Tuning a minibinder against Kribbella RaiA

The starting design is a helical minibinder of 86 residues that lays its third helix against a mostly helical face of its target, the ribosome-associated translation inhibitor RaiA from Kribbella.

The target sequence: MNTPVQLTVRGQVPEPDAKYAAGKVTQALNRLSTRVQHVHVVVSLGTNPANERPAAVEVEVVLDGSPLHVHATAATPAEAVDEAADRLRRQLSDVHDRSRSQRRIGAPRITVPVESEEDGDD

The starting design: SIAELIDELARLGIEEFREELKEFAEAKDDREEFERKFEELLEKRKAEAKKESGLSRKELRRMFLRAAERHFYALIYEVMQELAQQ

A model of the two together, with the target as the first chain:
Amino acid sequence: MNTPVQLTVRGQVPEPDAKYAAGKVTQALNRLSTRVQHVHVVVSLGTNPANERPAAVEVEVVLDGSPLHVHATAATPAEAVDEAADRLRRQLSDVHDRSRSQRRIGAPRITVPVESEEDGDD
Amino acid sequence: SIAELIDELARLGIEEFREELKEFAEAKDDREEFERKFEELLEKRKAEAKKESGLSRKELRRMFLRAAERHFYALIYEVMQELAQQ
Repeated sequence: MNTPVQLTVRGQVPEPDAKYAAGKVTQALNRLSTRVQHVHVVVSLGTNPANERPAAVEVEVVLDGSPLHVHATAATPAEAVDEAADRLRRQLSDVHDRSRSQRRIGAPRITVPVESEEDGDD
Repeated sequence: SIAELIDELARLGIEEFREELKEFAEAKDDREEFERKFEELLEKRKAEAKKESGLSRKELRRMFLRAAERHFYALIYEVMQELAQQ
């Protein structure tokens, strides 16, 4: 896929978090890369103190000519990105059905272990 | 702060893989070698941060891996943008 991700930032979102959003969406779409025509990621961070979820991520994807949308909010931009990526992956799972055992997908298998890794050395 | 130190160490470690990621994205060769080098770098940076902080091993590891993930995906975005402009 050579379709660039369009990234829009609203509010005081740290640049690394905005790029994180675009990169994570890119990775989620990697196995469908030849079928993606357009990707737009909007990352926003509001200033309303009453809002416990001021960060938002919106993702618009045109896949096989059809639009997909996901939206997530959270306390921080990085958390909103994680939720949006999860929602995107769930919508994408219906598009690709793997019936055989594990196989390598074109994406880097390198996933930084973000979730719990119980290390035995510790 | 310790969090800022961890973030900077993670950023620097991920930046070392920029050229390799470009080569990987274009050729899709030697993915296993790239994964091995990336894991090795993360372990080295984690050990350095552990020596310089009073954080628990689990907390330090979580902070470091979270920072590394953020910078790794940011690097993926940058590389893909560069290749799309070619």

The binder's Tyr73 rests on the target's Tyr20, Gly23, Lys24 and Gln27, and its Tyr77 on target Leu7, Lys19 and Ala22. Around these rings, binder Glu69, Arg70 and Glu78 form salt bridges with target Lys24, Asp17 and Lys19, respectively. All structures and outcomes here come from comparing computed models, and none is measured. Each round mutates the best design so far and is judged against it.

Could alanine in place of Phe72 cost the binder some of its grip on the target? No, the predicted grip stays about as before. Neither side chain at this third-helix position keeps up a contact with the target, so the ring appears dispensable, although the binder does shift. The starting design is kept.

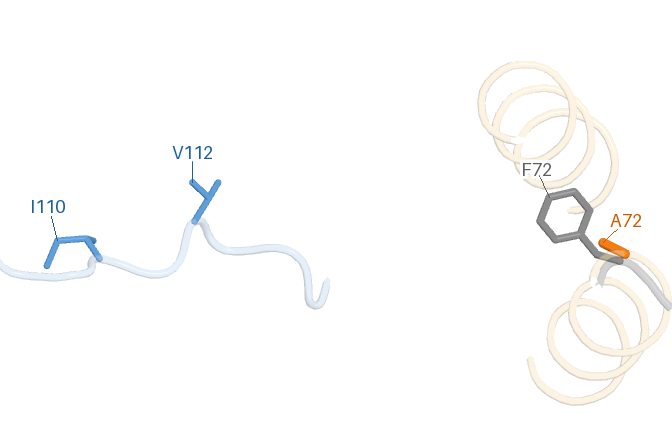
Alanine in place of Phe72 near target Ile110 and Val112, with the old side chain gray, the new one orange and the target's residues blue. Here and below, any dashes link polar atoms that lie close in one sampled model; the text counts only contacts that most of the models share.

Would you rate isoleucine in place of Phe72, with phenylalanine in place of Tyr73, as positive, negative or null for affinity? Negative, the prediction says, and both are dropped. Phenylalanine lacks the hydroxyl of the tyrosine that lay against target Lys24 and Gln27. That may matter, but the binder's placement is now uncertain and the two mutations cannot be separated.

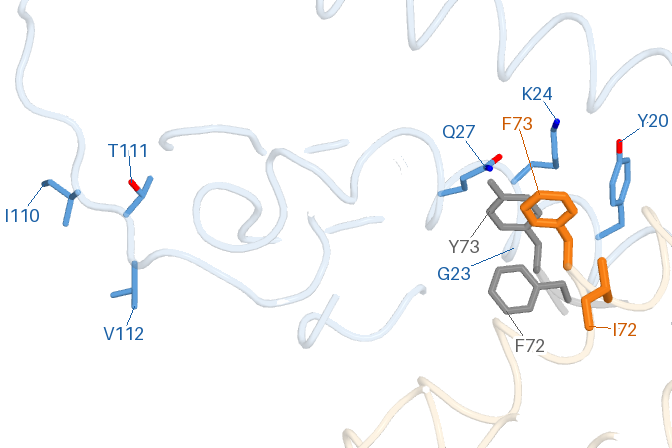
Phenylalanine in place of Tyr73 and isoleucine in place of Phe72, with target Tyr20, Gly23, Lys24, Gln27 and Ile110.

Does binding get worse or better with asparagine in place of Ala27 and glutamine in place of Arg70? Most likely neither, as modelled, so the starting design stays. Binder position 27 lies in a loop and has no lasting target contact. Gln70 gives up the salt bridge to target Asp17 but still leans on target Tyr20, which suggests that this charge pair is not essential.

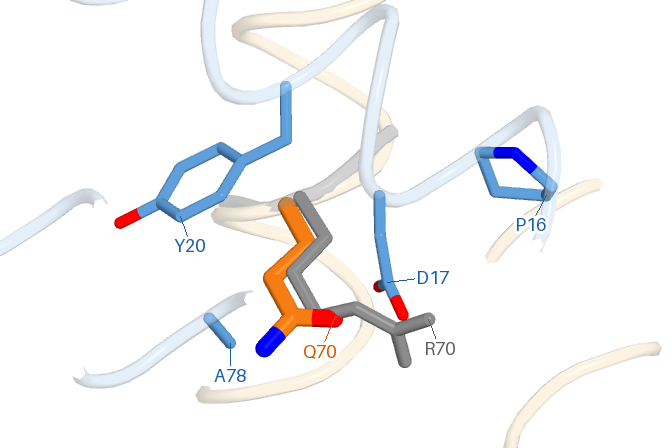
Glutamine in place of Arg70, with target Pro16, Asp17, Tyr20 and Ala78.

What happens to binding if we go with lysine in place of Arg57? It is predicted to be roughly unchanged, and the mutation is not kept. The binder settles differently, but one positive loop residue has replaced another, and neither engages the target steadily.

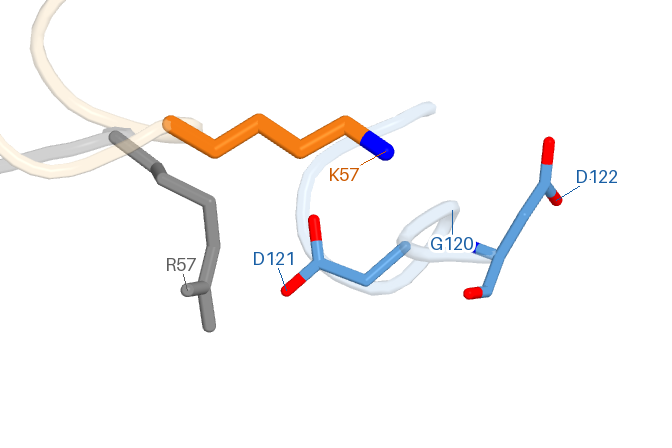
Lysine in place of Arg57, with target Gly120, Asp121 and Asp122.

With leucine in place of Phe72 and arginine in place of Tyr77, does the binder hold onto the target any differently? Yes, its predicted hold is far weaker, and the pair is set aside. No reliable arrangement of the complex emerges. A flexible, charged arginine plausibly suits target Leu7, Ala22 and the positive Lys19 less well than a ring does, though the leucine may share the blame.

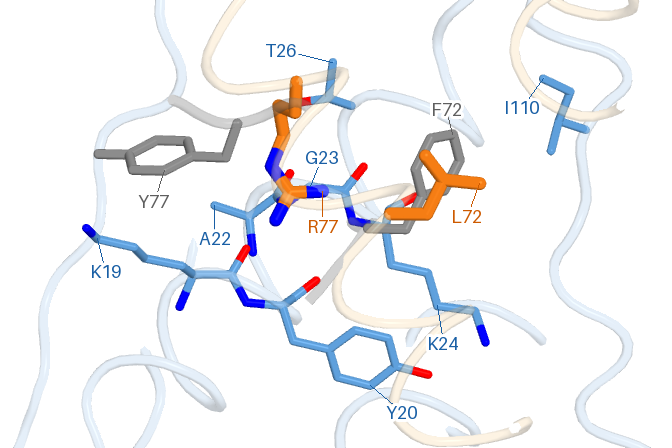
Arginine in place of Tyr77 and leucine in place of Phe72, laid onto the earlier design's pose, with target Lys19, Tyr20, Ala22 and Thr26.

Is glutamate in place of Tyr73 likely to strengthen binding? No, it is expected to weaken binding greatly, so the tyrosine stays. The variant cannot be placed with confidence. Target Gly23 has no side chain and leaves a shallow surface that a broad ring can cover, and a narrow, charged glutamate probably makes a poor substitute.

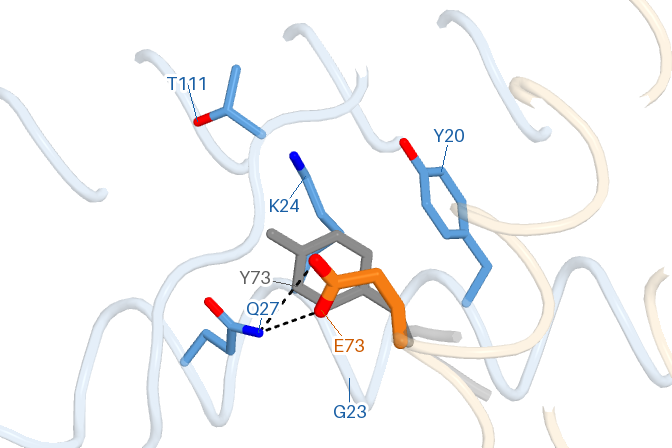
Glutamate in place of Tyr73, with target Tyr20, Gly23, Lys24 and Gln27.

Could proline in place of the binder's Arg31, with histidine in place of Phe72, cost it some grip? Yes, the predicted grip loosens sharply, and neither is kept. Position 31 is in the second helix and, like position 72, had no regular partner on the target. The variant has no dependable bound position either, so the contacts do not explain the loss or say which mutation causes it.

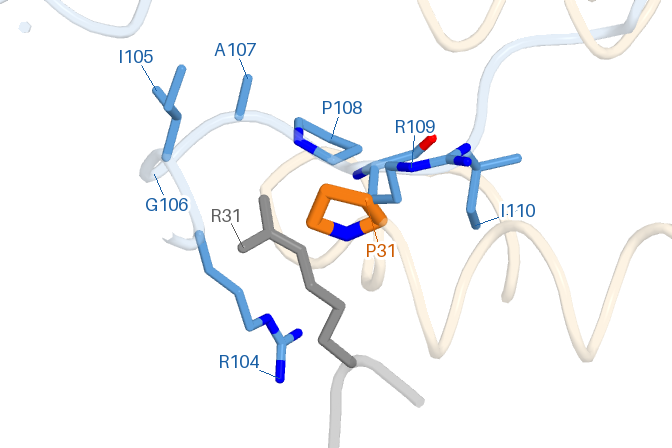
Proline in place of binder Arg31, laid onto the earlier design's pose, with target Arg104 through Ile110.

Is leucine in place of Ala74 positive, negative or null for affinity? Strongly negative in the prediction, so the alanine remains. This small third-helix residue fits against target Lys19, and with leucine there the docking becomes uncertain. The helices may approach too closely here to take extra bulk comfortably.

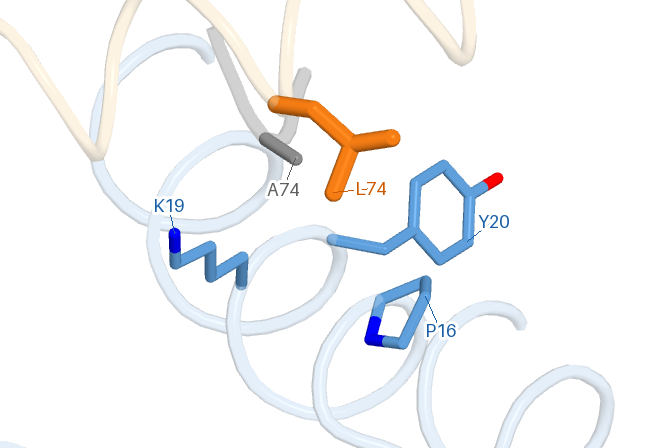
Leucine in place of Ala74, with target Pro16, Lys19 and Tyr20.

Can you tell whether binding gets worse or better with lysine in place of Glu78? Much worse, as computed, which leaves the starting design as the best so far. The glutamate both lay against target Lys19 and paired with its charge. The variant finds no convincing seat on the target, plausibly because attraction has turned into repulsion between two lysines.

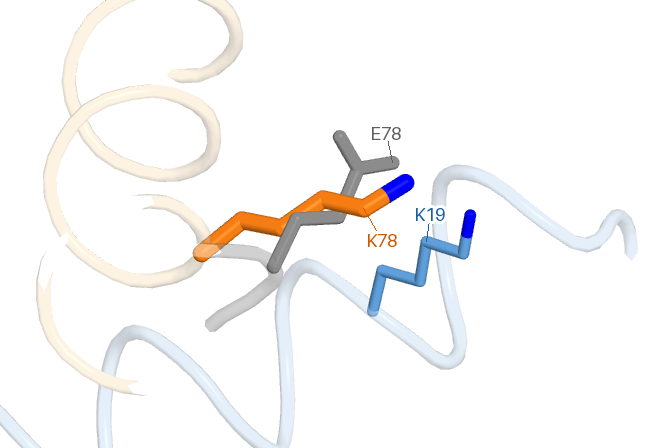
Lysine in place of Glu78, laid onto the earlier design's pose, with target Lys19.

What happens to binding with aspartate in place of Glu35 and tyrosine in place of Ile76? It is predicted to improve, and both mutations are carried forward. On the second helix, Glu35 had no stable contact, whereas Asp35 touches and hydrogen-bonds to target Asn30. On the third, Ile76 only grazed target Gly23, Thr26 and Gln27, and the larger tyrosine lies against them.

The binder also shifts, bringing its Arg31 to target Met1 and Asn30 and parting its Glu69 from target Lys24. The broader footprint probably accounts for the gain, but this round alone cannot divide the credit.

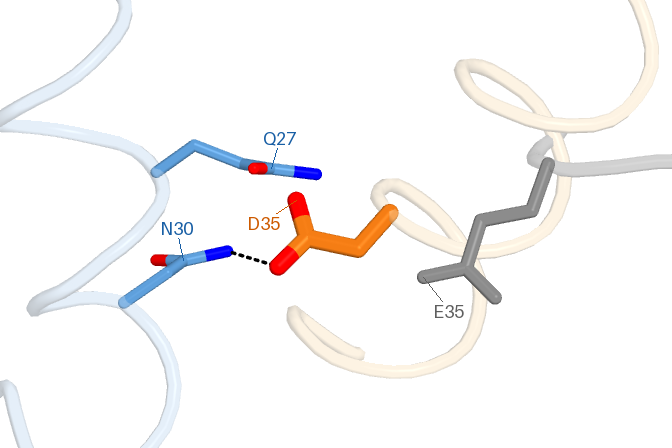
Aspartate in place of Glu35, with the old binder laid onto the new pose beside target Gln27 and Asn30.

If we now put proline in place of the binder's Arg31 by itself, does the binder hold on any differently? Yes, it is predicted to hold on better, and the proline is kept. The arginine's side-chain hydrogen bonds to target Asn30 and Ser33 go, as does its contact with target Met1, but proline retains the packing and backbone hydrogen bond with Asn30. Its rigid ring may steady the beginning of the second helix. The earlier loss with this proline came alongside His72 and before the binder had Asp35 and Tyr76, so context seems to matter.

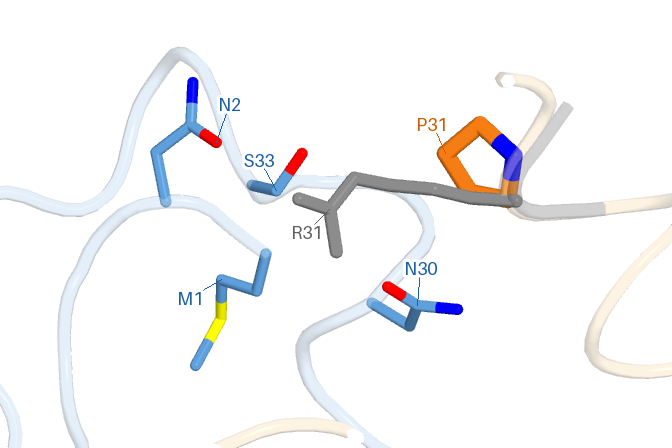
Proline in place of binder Arg31, with target Met1, Asn2, Asn30 and Ser33.

Is leucine in place of Arg45, together with tyrosine in place of Ala74, likely to strengthen binding? No, modelled binding weakens, and both are dropped. Position 45, on the second helix, has no steady contact either way. Tyr74 still meets target Lys19, but contacts slip elsewhere, including a hydrogen bond from binder Tyr73 to target Gln27 and the packing of binder Tyr76 on target Gly23. Crowding at position 74 would fit the earlier leucine result there, although this pair does not isolate it.

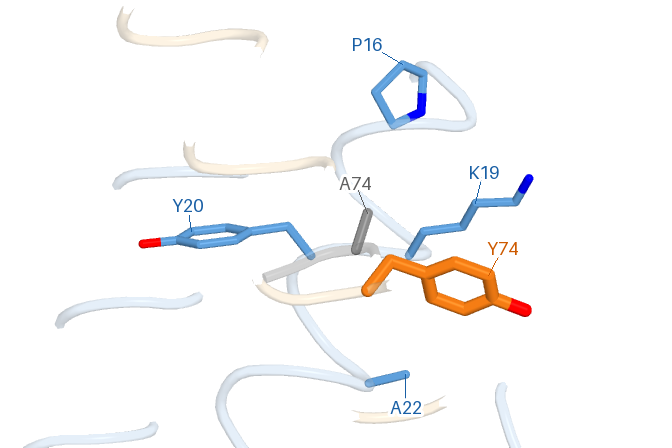
Tyrosine in place of Ala74, with target Pro16, Lys19, Tyr20 and Ala22.

Could glutamate in place of Leu60 cost the binder some of its grip? No, the computed grip tightens, and Glu60 joins the best design so far. Neither residue, early in the third helix, engages the target. Farther along, binder Ala84 gains contact with target Pro4 while binder Tyr76 loses target Gly23. These changes offer no clear explanation.

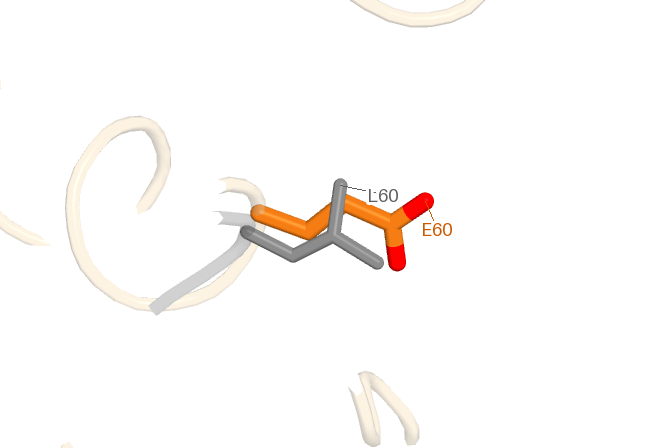
Glutamate in place of Leu60, with no target residue near enough to be drawn.

How would you rate aspartate in place of Tyr73 for affinity: positive, negative or null? Strongly negative, by the prediction, and it is not kept. Aspartate preserves the hydrogen bond to target Gln27 and adds a salt bridge to target Lys24, while binder Arg66 and Glu69 regain salt bridges of their own. Yet the ring is gone, along with its packing on Gln27. As with glutamate here, the likely lesson is that charge cannot replace a broad aromatic surface.

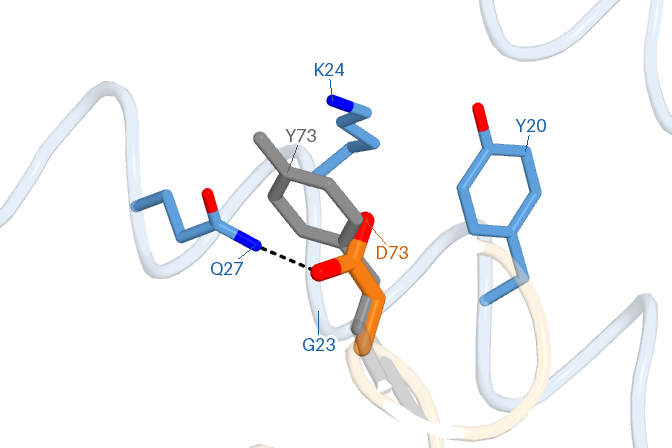
Aspartate in place of Tyr73, with target Tyr20, Gly23, Lys24 and Gln27.

Does binding get worse or better with aspartate in place of Glu39? Neither is predicted, so the glutamate stays. Both acids merely brush target Gln27 from the second helix, and the contacts gained and lost elsewhere seem to make little net difference.

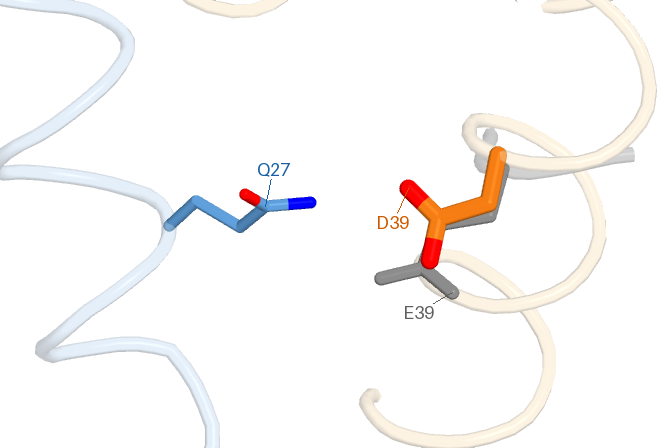
Aspartate in place of Glu39, with target Gln27.

What happens to binding if we go with glutamine in place of Phe34? Predicted binding improves greatly, and the glutamine is carried forward. The phenylalanine, on the second helix, hardly reached target Asn30, whereas glutamine hydrogen-bonds to it. Nearby, binder Pro31 moves its packing from target Asn30 to target Arg31, and binder Asp35 gives up packing on Asn30 while taking over a salt bridge to that arginine from binder Glu32. An amide, able to donate and accept hydrogen bonds, probably suits this polar patch much better than a nonpolar ring.

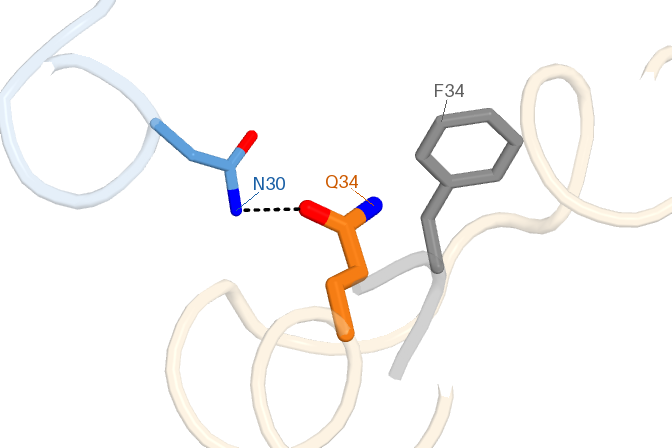
Glutamine in place of Phe34, with target Asn30.

If we put glutamate back in place of Asp35, does the binder hold on any differently? Yes, it is predicted to lose some hold, so the aspartate stays. Asp35 hydrogen-bonds to target Asn30 and pairs with the charge of target Arg31. Glutamate instead bonds to target Gln27 and only rests against the arginine. The charge is the same, so the shorter reach appears to be what counts.

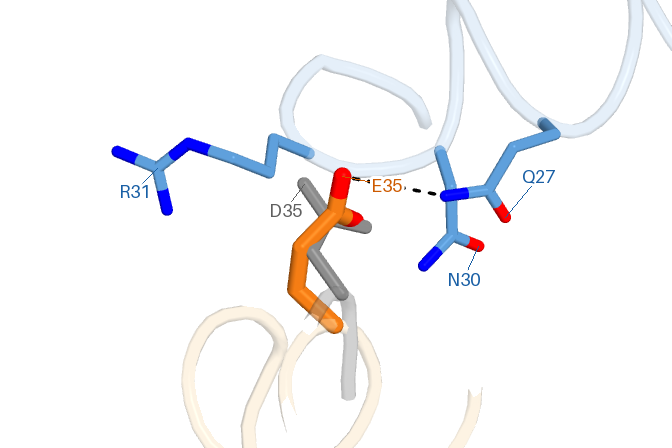
Glutamate in place of Asp35, with target Gln27, Asn30 and Arg31.

Is asparagine in place of Glu32 likely to strengthen binding? No, the expected effect is about neutral, and the mutation is left out. The second-helix glutamate now only skims target Arg31, and asparagine forms a hydrogen bond with it. Such a bond at the rim may be worth little more than the bonds to water it replaces.

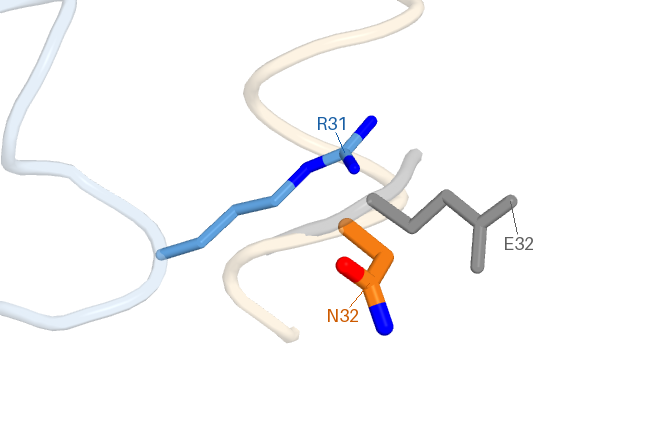
Asparagine in place of Glu32, with target Arg31.

Could isoleucine back in place of Tyr76 cost the binder some of its grip? Yes, the modelled grip loosens a great deal, and the tyrosine is retained. Its ring lay on target Thr26 and Gln27, while isoleucine scarcely reaches Gln27. Binder Asp35 also loses its salt bridge to target Arg31, and binder Tyr77 its contact with target Val5. Tyr76 thus seems both to fill space and to help seat the rest of the interface.

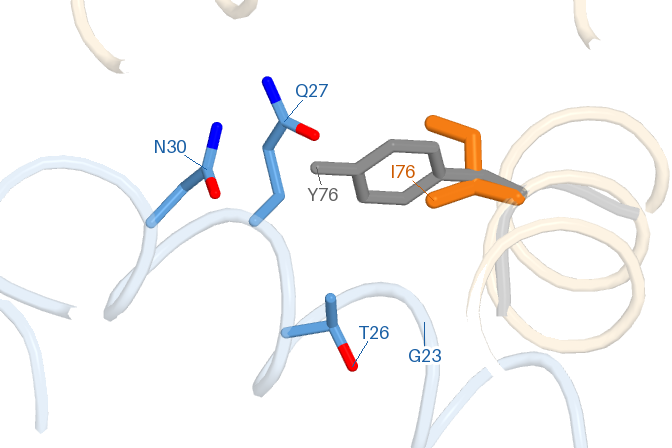
Isoleucine in place of Tyr76, with target Gly23, Thr26, Gln27 and Asn30.

The best design overall differs from the start by Pro31, Gln34, Asp35, Glu60 and Tyr76. It ranks far above the starting design, and its interface is predicted with confidence.

Its sequence: SIAELIDELARLGIEEFREELKEFAEAKDDPEEQDRKFEELLEKRKAEAKKESGLSRKEERRMFLRAAERHFYALYYEVMQELAQQ

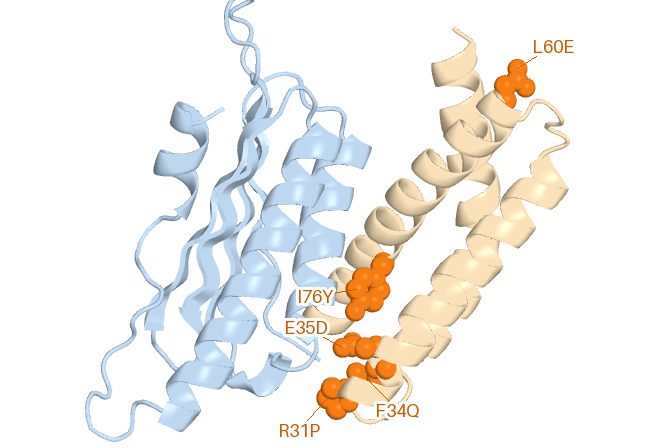
The whole final complex, with the target pale blue, the binder pale orange and the side chains that differ from the start as orange spheres.

Against this target, the predictions favor aromatic rings along the binder's third helix: Tyr73 over target Tyr20, Gly23, Lys24 and Gln27, Tyr76 on target Thr26 and Gln27, and probably Tyr77 on target Val5, Leu7, Lys19 and Ala22, though that ring is only changed as part of a pair. Beside target Lys19, they favor a small residue at binder position 74 and a negative one at 78. At the end of that helix, binder Gln81 and Ala84 meet target Pro4, but no round tests them.

On the second helix, the predictions favor polar side chains of suitable length facing target Asn30 and Arg31, namely glutamine at binder position 34 and aspartate at 35, with proline at 31 in this setting. They also prefer glutamate at binder position 60, for no evident reason. They count against an acid at 73, bulk at 74, isoleucine for the ring at 76 and a positive charge at 78, and they suggest that an added hydrogen bond or salt bridge is no reason to give up aromatic packing.